The target was a Rieske domain-containing protein from Biomphalaria glabrata.

Target sequence: MAEPIFACTMKDLQQNGDRKRMTIDGKDIFILLHKGQLFAFDSFCYHAGGPLYLGDIKDTSEYSCIVCPWHKYKLTVQSGEGLYYSLNPQDLKSPPQLCSKGAKQRTHVVTRQEDRLYITFSYTVKPLGTVESDHYNGLLIK

Starting minibinder: QNVTLRAIRREGDYAYVNFFSESGVVDPFAALRRGQEAVRRNEEKPAKPDEPEDALFVFDKNGKLVRAELHQPPPPQ

A model of the two together, with the target as the first chain:
């Protein structure tokens, strides 16, 4: 059972442009405030370790995603799923379909108590699983 | 045309071919042609951990495309 850890205040987050990168317990993560909701991710993109914390957010009627600046990989804000486009192999001219590769980017739970924000790491939530971004979470801390 | 074959690996009867484009946009017809050539020539190229990929095309052992995935959508025709 993971315990919440104090991360920052809502005021700090908002003064930092609704996004704040930090290191907590040796983990490099960032918190994002988007459309009134709070999200947390490991800082480095699952694909090649790019700086996801600098990524642009793209909203559509169907999804919100953060786009890694290195290779433009899209991760859903809600669940860290990697998005891609599937083509019909029988007809490459047909419109592509937007698909999910499943969870690729480690996300964490952010909770708020008044102005204080807390992180509950997903590394300790059972059943424990790995996601591809876990490979990159030690690159800058060690 | 400006598609780079980054890796080709075989798993069972399928060849998994990864492509890169400097723009991040892979022309699917160029990828098809290059992948079919690679399968026909029995090319091998292991993936390198830090090399980016922009498309995955999967071929059966006869060079027939059975799966095509892009990181970014192709431009409209």
């Amino acid at each position: 059972m993971a315990e919440p850890i104090f991360a920052c205040t809502m005021k700090d987050l908002q003064q930092n442009g609704d996004r704040k990168r930090m290191t907590i317990d040796g983990k490099d993560i960032f918190i994002l405030l988007h459309k009134g909701q709070l999200f947390a991710f490991d800082s480095f993109c699952y694909h090649a370790g790019g700086p996801l914390y600098l990524g642009d957010i793209k909203d559509t009627s169907e999804y919100s995603c953060i786009v890694c600046p290195w290779h433009k990989y899209k991760l859903t804000v809600q669940s860290g799923e990697g998005l891609y486009y599937s083509l019909n192999p029988q007809d490459l001219k047909s419109p592509p379909q937007l698909c999910s590769k499943g969870a690729k980017q480690r996300t964490h739970v952010v909770t708020r108590q008044e102005d204080r924000l807390y992180i509950t790491f997903s590394y300790t939530v059972k059943p424990l699983g790995t996601v591809e971004s876990d490979h990159y979470n030690g690159l800058l801390i060690k | 045309q400006n598609v780079t074959l980054r890796a080709i690996r075989r798993e069972g009867d399928y060849a998994y071919v990864n492509f890169f484009s400097e723009s991040g946009v892979v022309d699917p017809f160029a990828a098809l042609r290059r992948g079919q050539e690679a399968v026909r020539r029995n090319e091998e190229k292991p993936a390198k951990p830090d090399e980016p990929e922009d498309a995955l095309f999967v071929f059966d052992k006869n060079g027939k495309l059975v799966r095509a995935e892009l990181h970014q959508p192709p431009p409209p025709q």

All structures and changes in binding described here came from computation, and none was measured.

The first round combined P28V and L65I. Pro28, in the binder's first helix, lay against the target's Leu87 and Leu92, while the loop residue Leu65 met the target's Pro89 and Leu92. The double mutant was predicted to bind just as the starting design did, so the start remained the running best. Val28 kept both leucine contacts, whereas Ile65 only grazed its partners. This nonpolar patch apparently tolerated modest changes of shape.

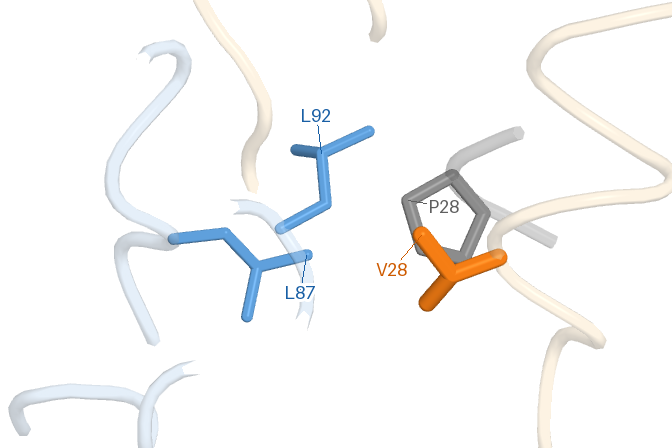
P28V beside the target's Leu87 and Leu92, with the old side chain in gray, the new one in orange and target residues in blue. The close-ups each come from a single predicted structure, whose polar contacts are dashed; the description keeps to bonds found in a majority of the models.

Next came L70I and H71Y. Leu70, on the binder's fourth strand, paired its backbone with the target's Tyr85 and leaned on Leu87. The binder's His71, in the following loop, hydrogen-bonded to the backbone of target residues His71, Lys72 and Tyr73 and touched the latter two. The modelled hold was neither tighter nor looser, and the pair was set aside. Ile70 preserved the leucine's interactions. Tyr71 gave up the backbone bonds but packed against the target's Tyr73 and Tyr84 and bonded to Lys101, perhaps an even exchange.

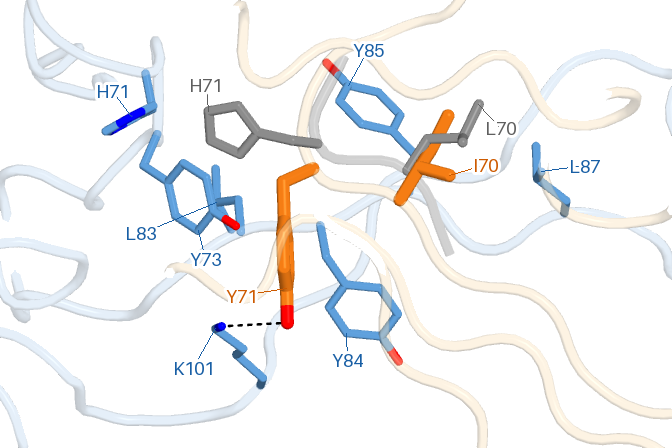
H71Y and L70I with the target's His71, Tyr73, Leu83, Tyr84, Tyr85, Leu87 and Lys101.

L70A then shortened the side chain that rested on the target's Leu87. Following this replacement, the computed complex was about equally stable, and leucine stayed. Ala70 kept the backbone bond to Tyr85 but no longer reached Leu87. The binder's Pro28 also lost that leucine, while its Phe57 moved into contact and may have compensated.

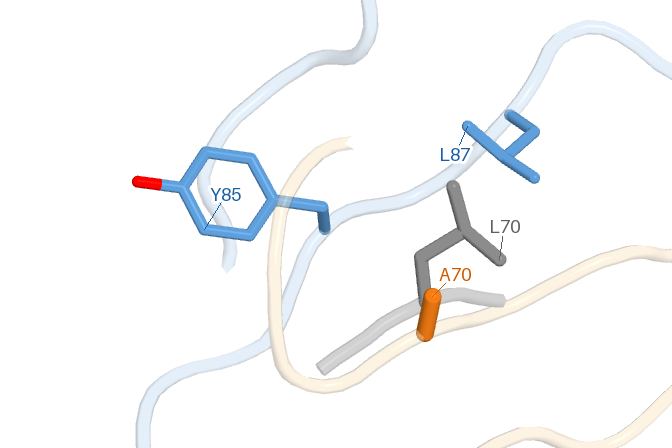
L70A with the target's Tyr85 and Leu87.

F29L altered a helix residue whose ring lay on the target's Leu92 and Lys93. It was predicted to be affinity-neutral and was not retained. Leu29 made only glancing contact with either residue, suggesting that the ring's packing contributed little.

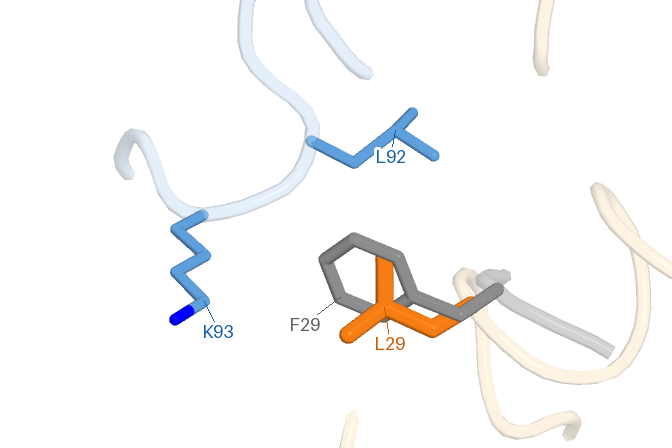
F29L with the target's Leu92 and Lys93.

A68F fell on the fourth strand, where Ala68 both touched the target's Leu87 and formed a backbone hydrogen bond with it. The mutant was expected to bind far less avidly than the running best and was dropped. No reliable bound arrangement emerged, so its contacts could not be read. Plausibly, a phenyl ring did not fit where the two backbones had to approach closely.

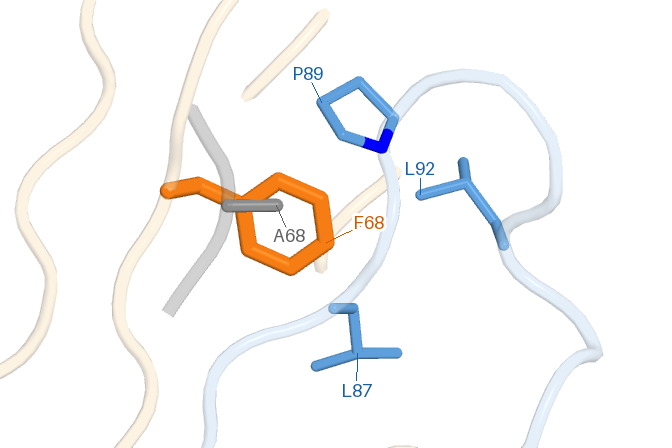
A68F with the target's Leu87, Pro89 and Leu92.

The following round paired V66A with P73E. Val66, on the fourth strand, brushed the target's Pro89, and the loop residue Pro73 rested on the target's Tyr85. The predicted grip was essentially unchanged, and neither replacement was kept. Ala66 remained marginal, while Glu73 lay against Tyr85 and Pro96. Glutamate's methylene groups may have supplied the nonpolar surface that the proline ring had offered.

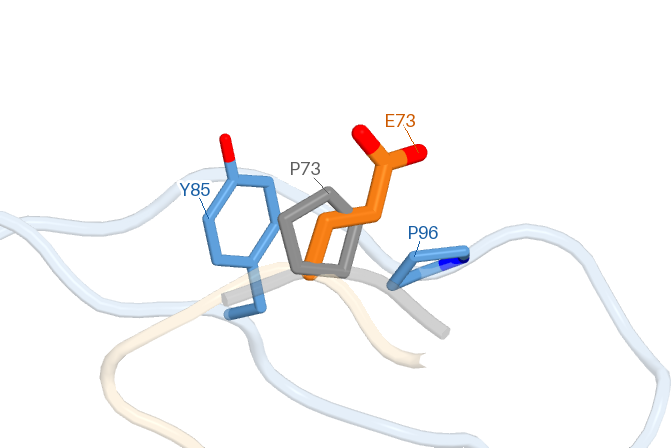
P73E with the target's Tyr85 and Pro96.

L65M and A68M were tried together, replacing the leucine that met the target's Pro89 and Leu92 and the alanine paired with Leu87. The modelled complex became less stable, so both were discarded. Met68 touched Leu87 and Leu92 but lacked the backbone bond, and the binder's Met65 and Leu32 both lost Leu92. A new salt bridge from the binder's Glu69 to the target's Lys101, and packing of Leu70 on the target's Tyr85, did not make up the difference. Disturbed strand pairing was a likely cause, though the two replacements could not be separated.

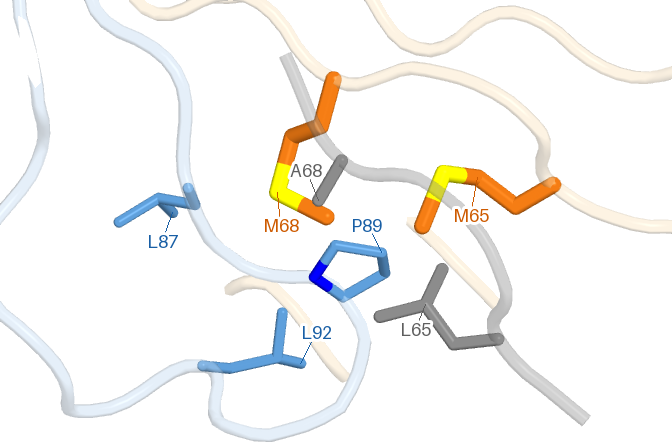
A68M and L65M with the target's Leu87, Pro89 and Leu92.

L65N and L70Q put amides in place of the leucines that covered the target's Pro89, Leu92 and Leu87. The pair was predicted to reduce affinity severely and was abandoned. The binder could no longer be placed on the target with any certainty. Since even alanine had been tolerated at position 70, lost bulk there seemed an insufficient explanation. The cost of burying polar groups against nonpolar ones was more plausible, with either replacement or both responsible.

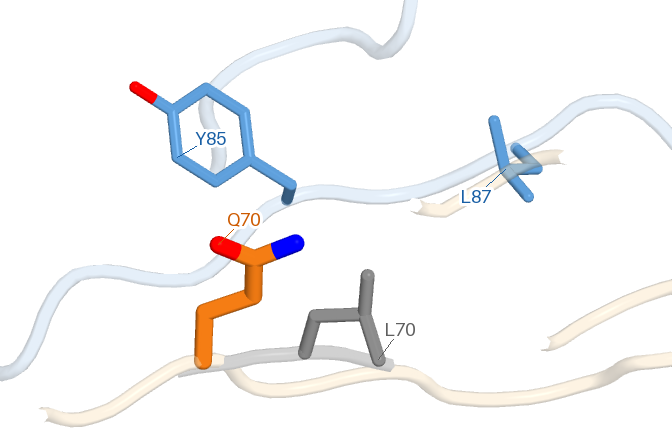
L70Q with the target's Tyr85 and Leu87.

H71Q returned to the binder histidine that bonded to the target backbone from His71 to Tyr73 and touched Lys72 and Tyr73. This mutant was expected to bind more avidly, and it became the running best. Gln71 kept the packing on Tyr73 and exchanged the old hydrogen bonds for one from its own backbone to the target's Lys74. A slender, flexible side chain may have let the loop settle better than the rings of histidine or tyrosine did, although the contacts alone did not explain the gain.

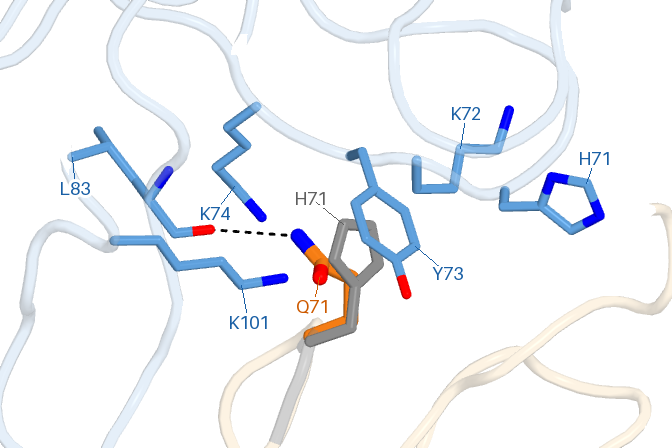
H71Q with the target's His71, Lys72, Tyr73, Lys74, Leu83 and Lys101.

A68F was then applied to the Gln71 design, again replacing the alanine paired with the target's Leu87. The computed hold was much looser, and alanine stayed. Once more, no dependable complex was obtained. The same result in a second background strengthened the inference that this site had little room.

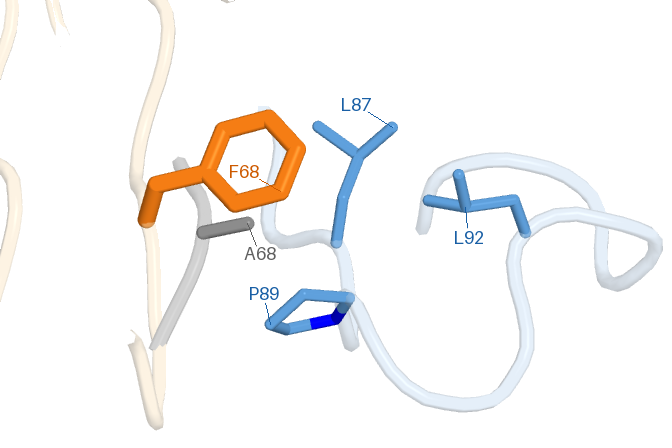
A68F in the Gln71 design, with the target's Leu87, Pro89 and Leu92.

G24L and P52S changed two binder loops. Gly24 had no lasting contact with the target, whereas Pro52 sat against the target's His71. Following these replacements, the predicted complex was more stable, and both entered the running best. Leu24 packed against the target's His71 and Lys72, Ser52 retained the histidine contact, and the binder's Gln72 gained hydrogen bonds to the target's Lys74 and the backbone of Lys72. Leucine probably added useful surface against the histidine ring and the lysine's hydrocarbon stem, but serine might also have helped by relaxing its loop.

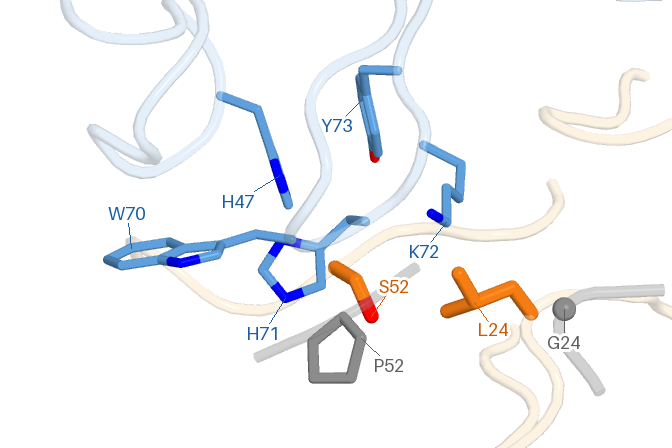
P52S and G24L with the target's His47, Trp70, His71, Lys72 and Tyr73.

Another round joined V66A, at the fringe near the target's Pro89, with A68S, at the backbone pairing with Leu87. The combination was computed to lower affinity and was not adopted. Ser68 hydrogen-bonded to the backbone of Leu87, but the original pairing and packing were gone. The binder's Pro28 and Leu65 left the target's Leu92, and its Asp50 lost a bond to the target's Tyr136, despite new contacts from binder residues Glu69, Leu70 and Gln72. Because V66A had appeared in a neutral pair earlier, suspicion fell on serine, whose hydroxyl may have competed with the strand's own hydrogen bonding.

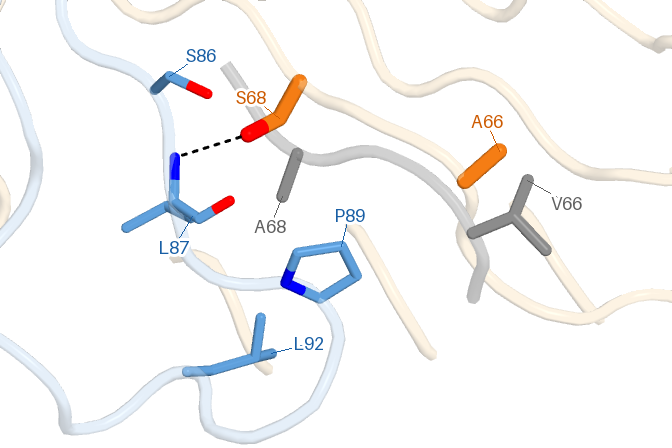
A68S and V66A with the target's Ser86, Leu87, Pro89 and Leu92.

L24P replaced the loop leucine lying on the target's His71 and Lys72. The mutant was predicted to bind less avidly than the running best, so leucine was retained. Pro24 made no sustained contact, although the binder's Pro74 picked up the target's Leu87. This supported a role for the leucine's reach, with the caveat that proline could also have distorted the loop.

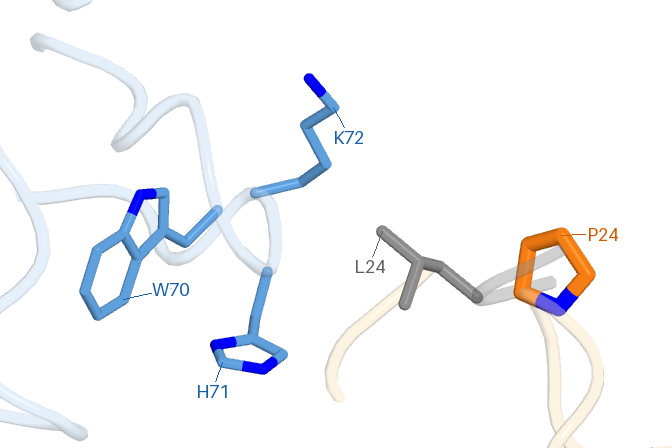
L24P with the target's Trp70, His71 and Lys72.

P28L and E69V altered the helix proline on the target's Leu87 and Leu92 and the strand glutamate on its Tyr84. The modelled hold loosened, and the pair was left behind. Leu28 kept both partners, Val69 touched Tyr84 and Ser86, and Gln72 gained packing on the target's Lys72. However, the binder's Leu32 lost Leu92 and its Asp50 lost Tyr136. Leucine may have crowded the patch, or glutamate's charge may have been useful near the target's Lys101; the round could not distinguish these possibilities.

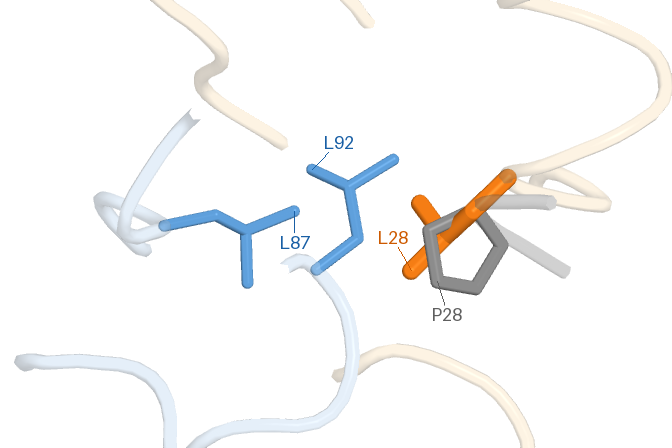
P28L with the target's Leu87 and Leu92.

L5M changed a residue on the binder's first strand that had no persistent target contact. Predicted stability stayed about level, and the running best stood. Met5 also remained off the interface. The binder's Ser52 gained the target's His47, while Pro28 lost Leu92 and Asp50 lost Tyr136, suggesting that these contacts could shift at little cost.

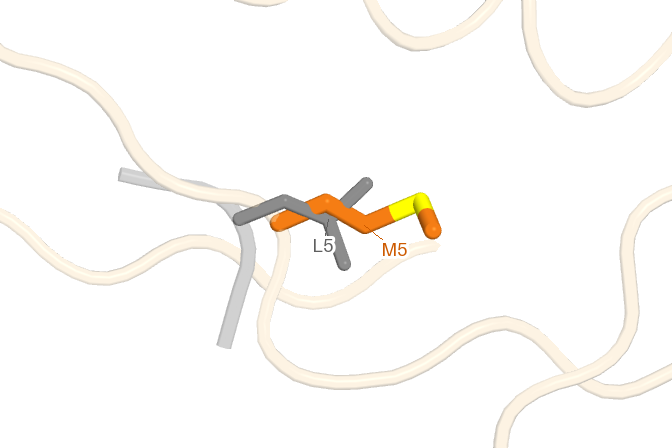
L5M, with no target residue near enough to be drawn.

P28I revisited the proline over the target's Leu87 and Leu92. It was computed to be neutral for affinity and was not carried forward. Ile28 kept both contacts, as valine had. The binder's Leu32 and Asp50 lost the same partners as with P28L and E69V, so those losses alone were unlikely to explain that pair's result.

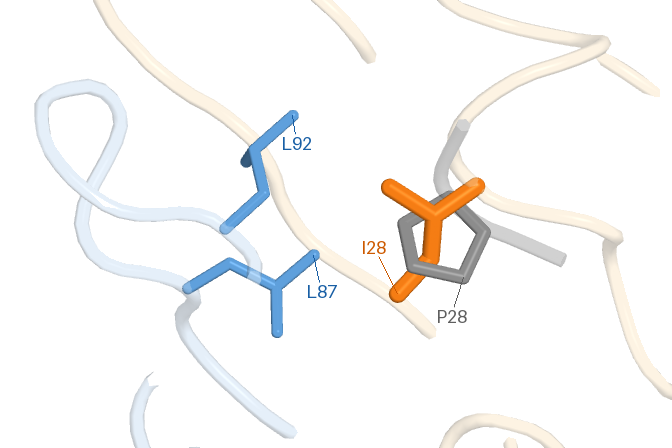
P28I with the target's Leu87 and Leu92.

D50N and K64H involved two loop residues: Asp50 hydrogen-bonded to the target's Tyr136, and Lys64 skimmed its Gln90. The mutant was expected to bind much as the running best did and was set aside. Asn50 preserved the bond, while His64 had no regular partner. Neither charge appeared necessary.

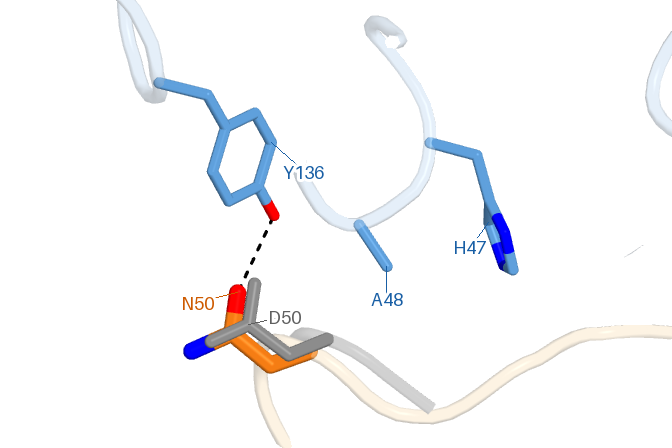
D50N with the target's His47, Ala48 and Tyr136.

D50S shortened the side chain that bonded to the target's Tyr136. The predicted hold was neither tighter nor looser, and aspartate stayed. Ser50 made no consistent contact, and the binder's Leu24 slipped off the target's Lys72. The bond to tyrosine seemed dispensable, perhaps because water could satisfy the same groups.

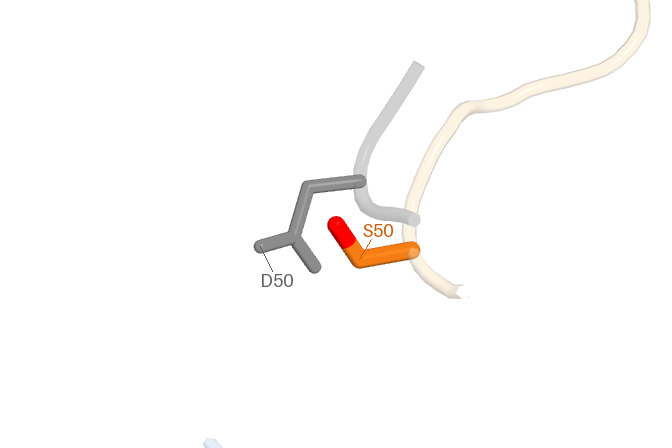
D50S, with the old binder laid onto the new pose and no target residue close enough to be drawn.

The overall best design carried G24L, P52S and H71Q. It was predicted to bind far better than the start, and its interface was modelled with confidence.

Final sequence: QNVTLRAIRREGDYAYVNFFSESLVVDPFAALRRGQEAVRRNEEKPAKPDESEDALFVFDKNGKLVRAELQQPPPPQ

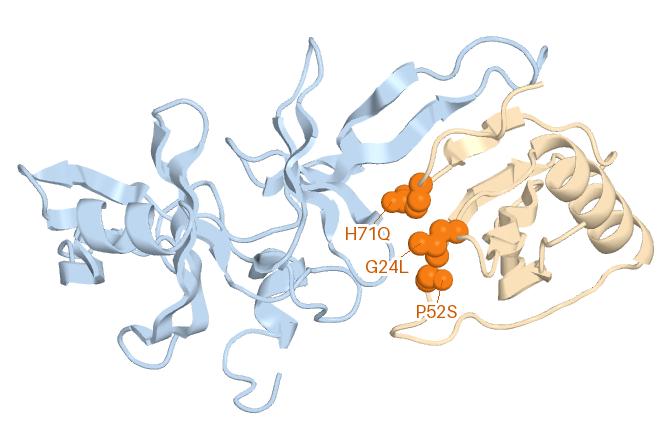
The whole final complex, with the target in pale blue, the binder in pale orange and side chains that differ from the start as orange spheres.

The predictions for this target favored a binder strand paired with the backbone of the target's Tyr85 and Leu87, through binder positions 70 and 68. Position 68 did best as alanine: phenylalanine was strongly disfavored, and methionine and serine each appeared in designs predicted to bind more weakly. Position 70 accepted leucine, isoleucine or alanine. Around this strand, the target's Leu87, Pro89 and Leu92 were suited by nonpolar side chains at binder positions 28, 29, 32 and 65, with some latitude in shape. The combinations to avoid were amides at 65 and 70, and Leu28 with Val69.

The predicted gains came along the target's stretch from His71 to Lys74. There the models favored glutamine over a ring at binder position 71, and leucine at 24 together with serine at 52, an arrangement in which the binder's Gln72 supplied hydrogen bonds. Proline at 24 was disfavored, while replacements tried at peripheral positions 50 and 64 made little predicted difference.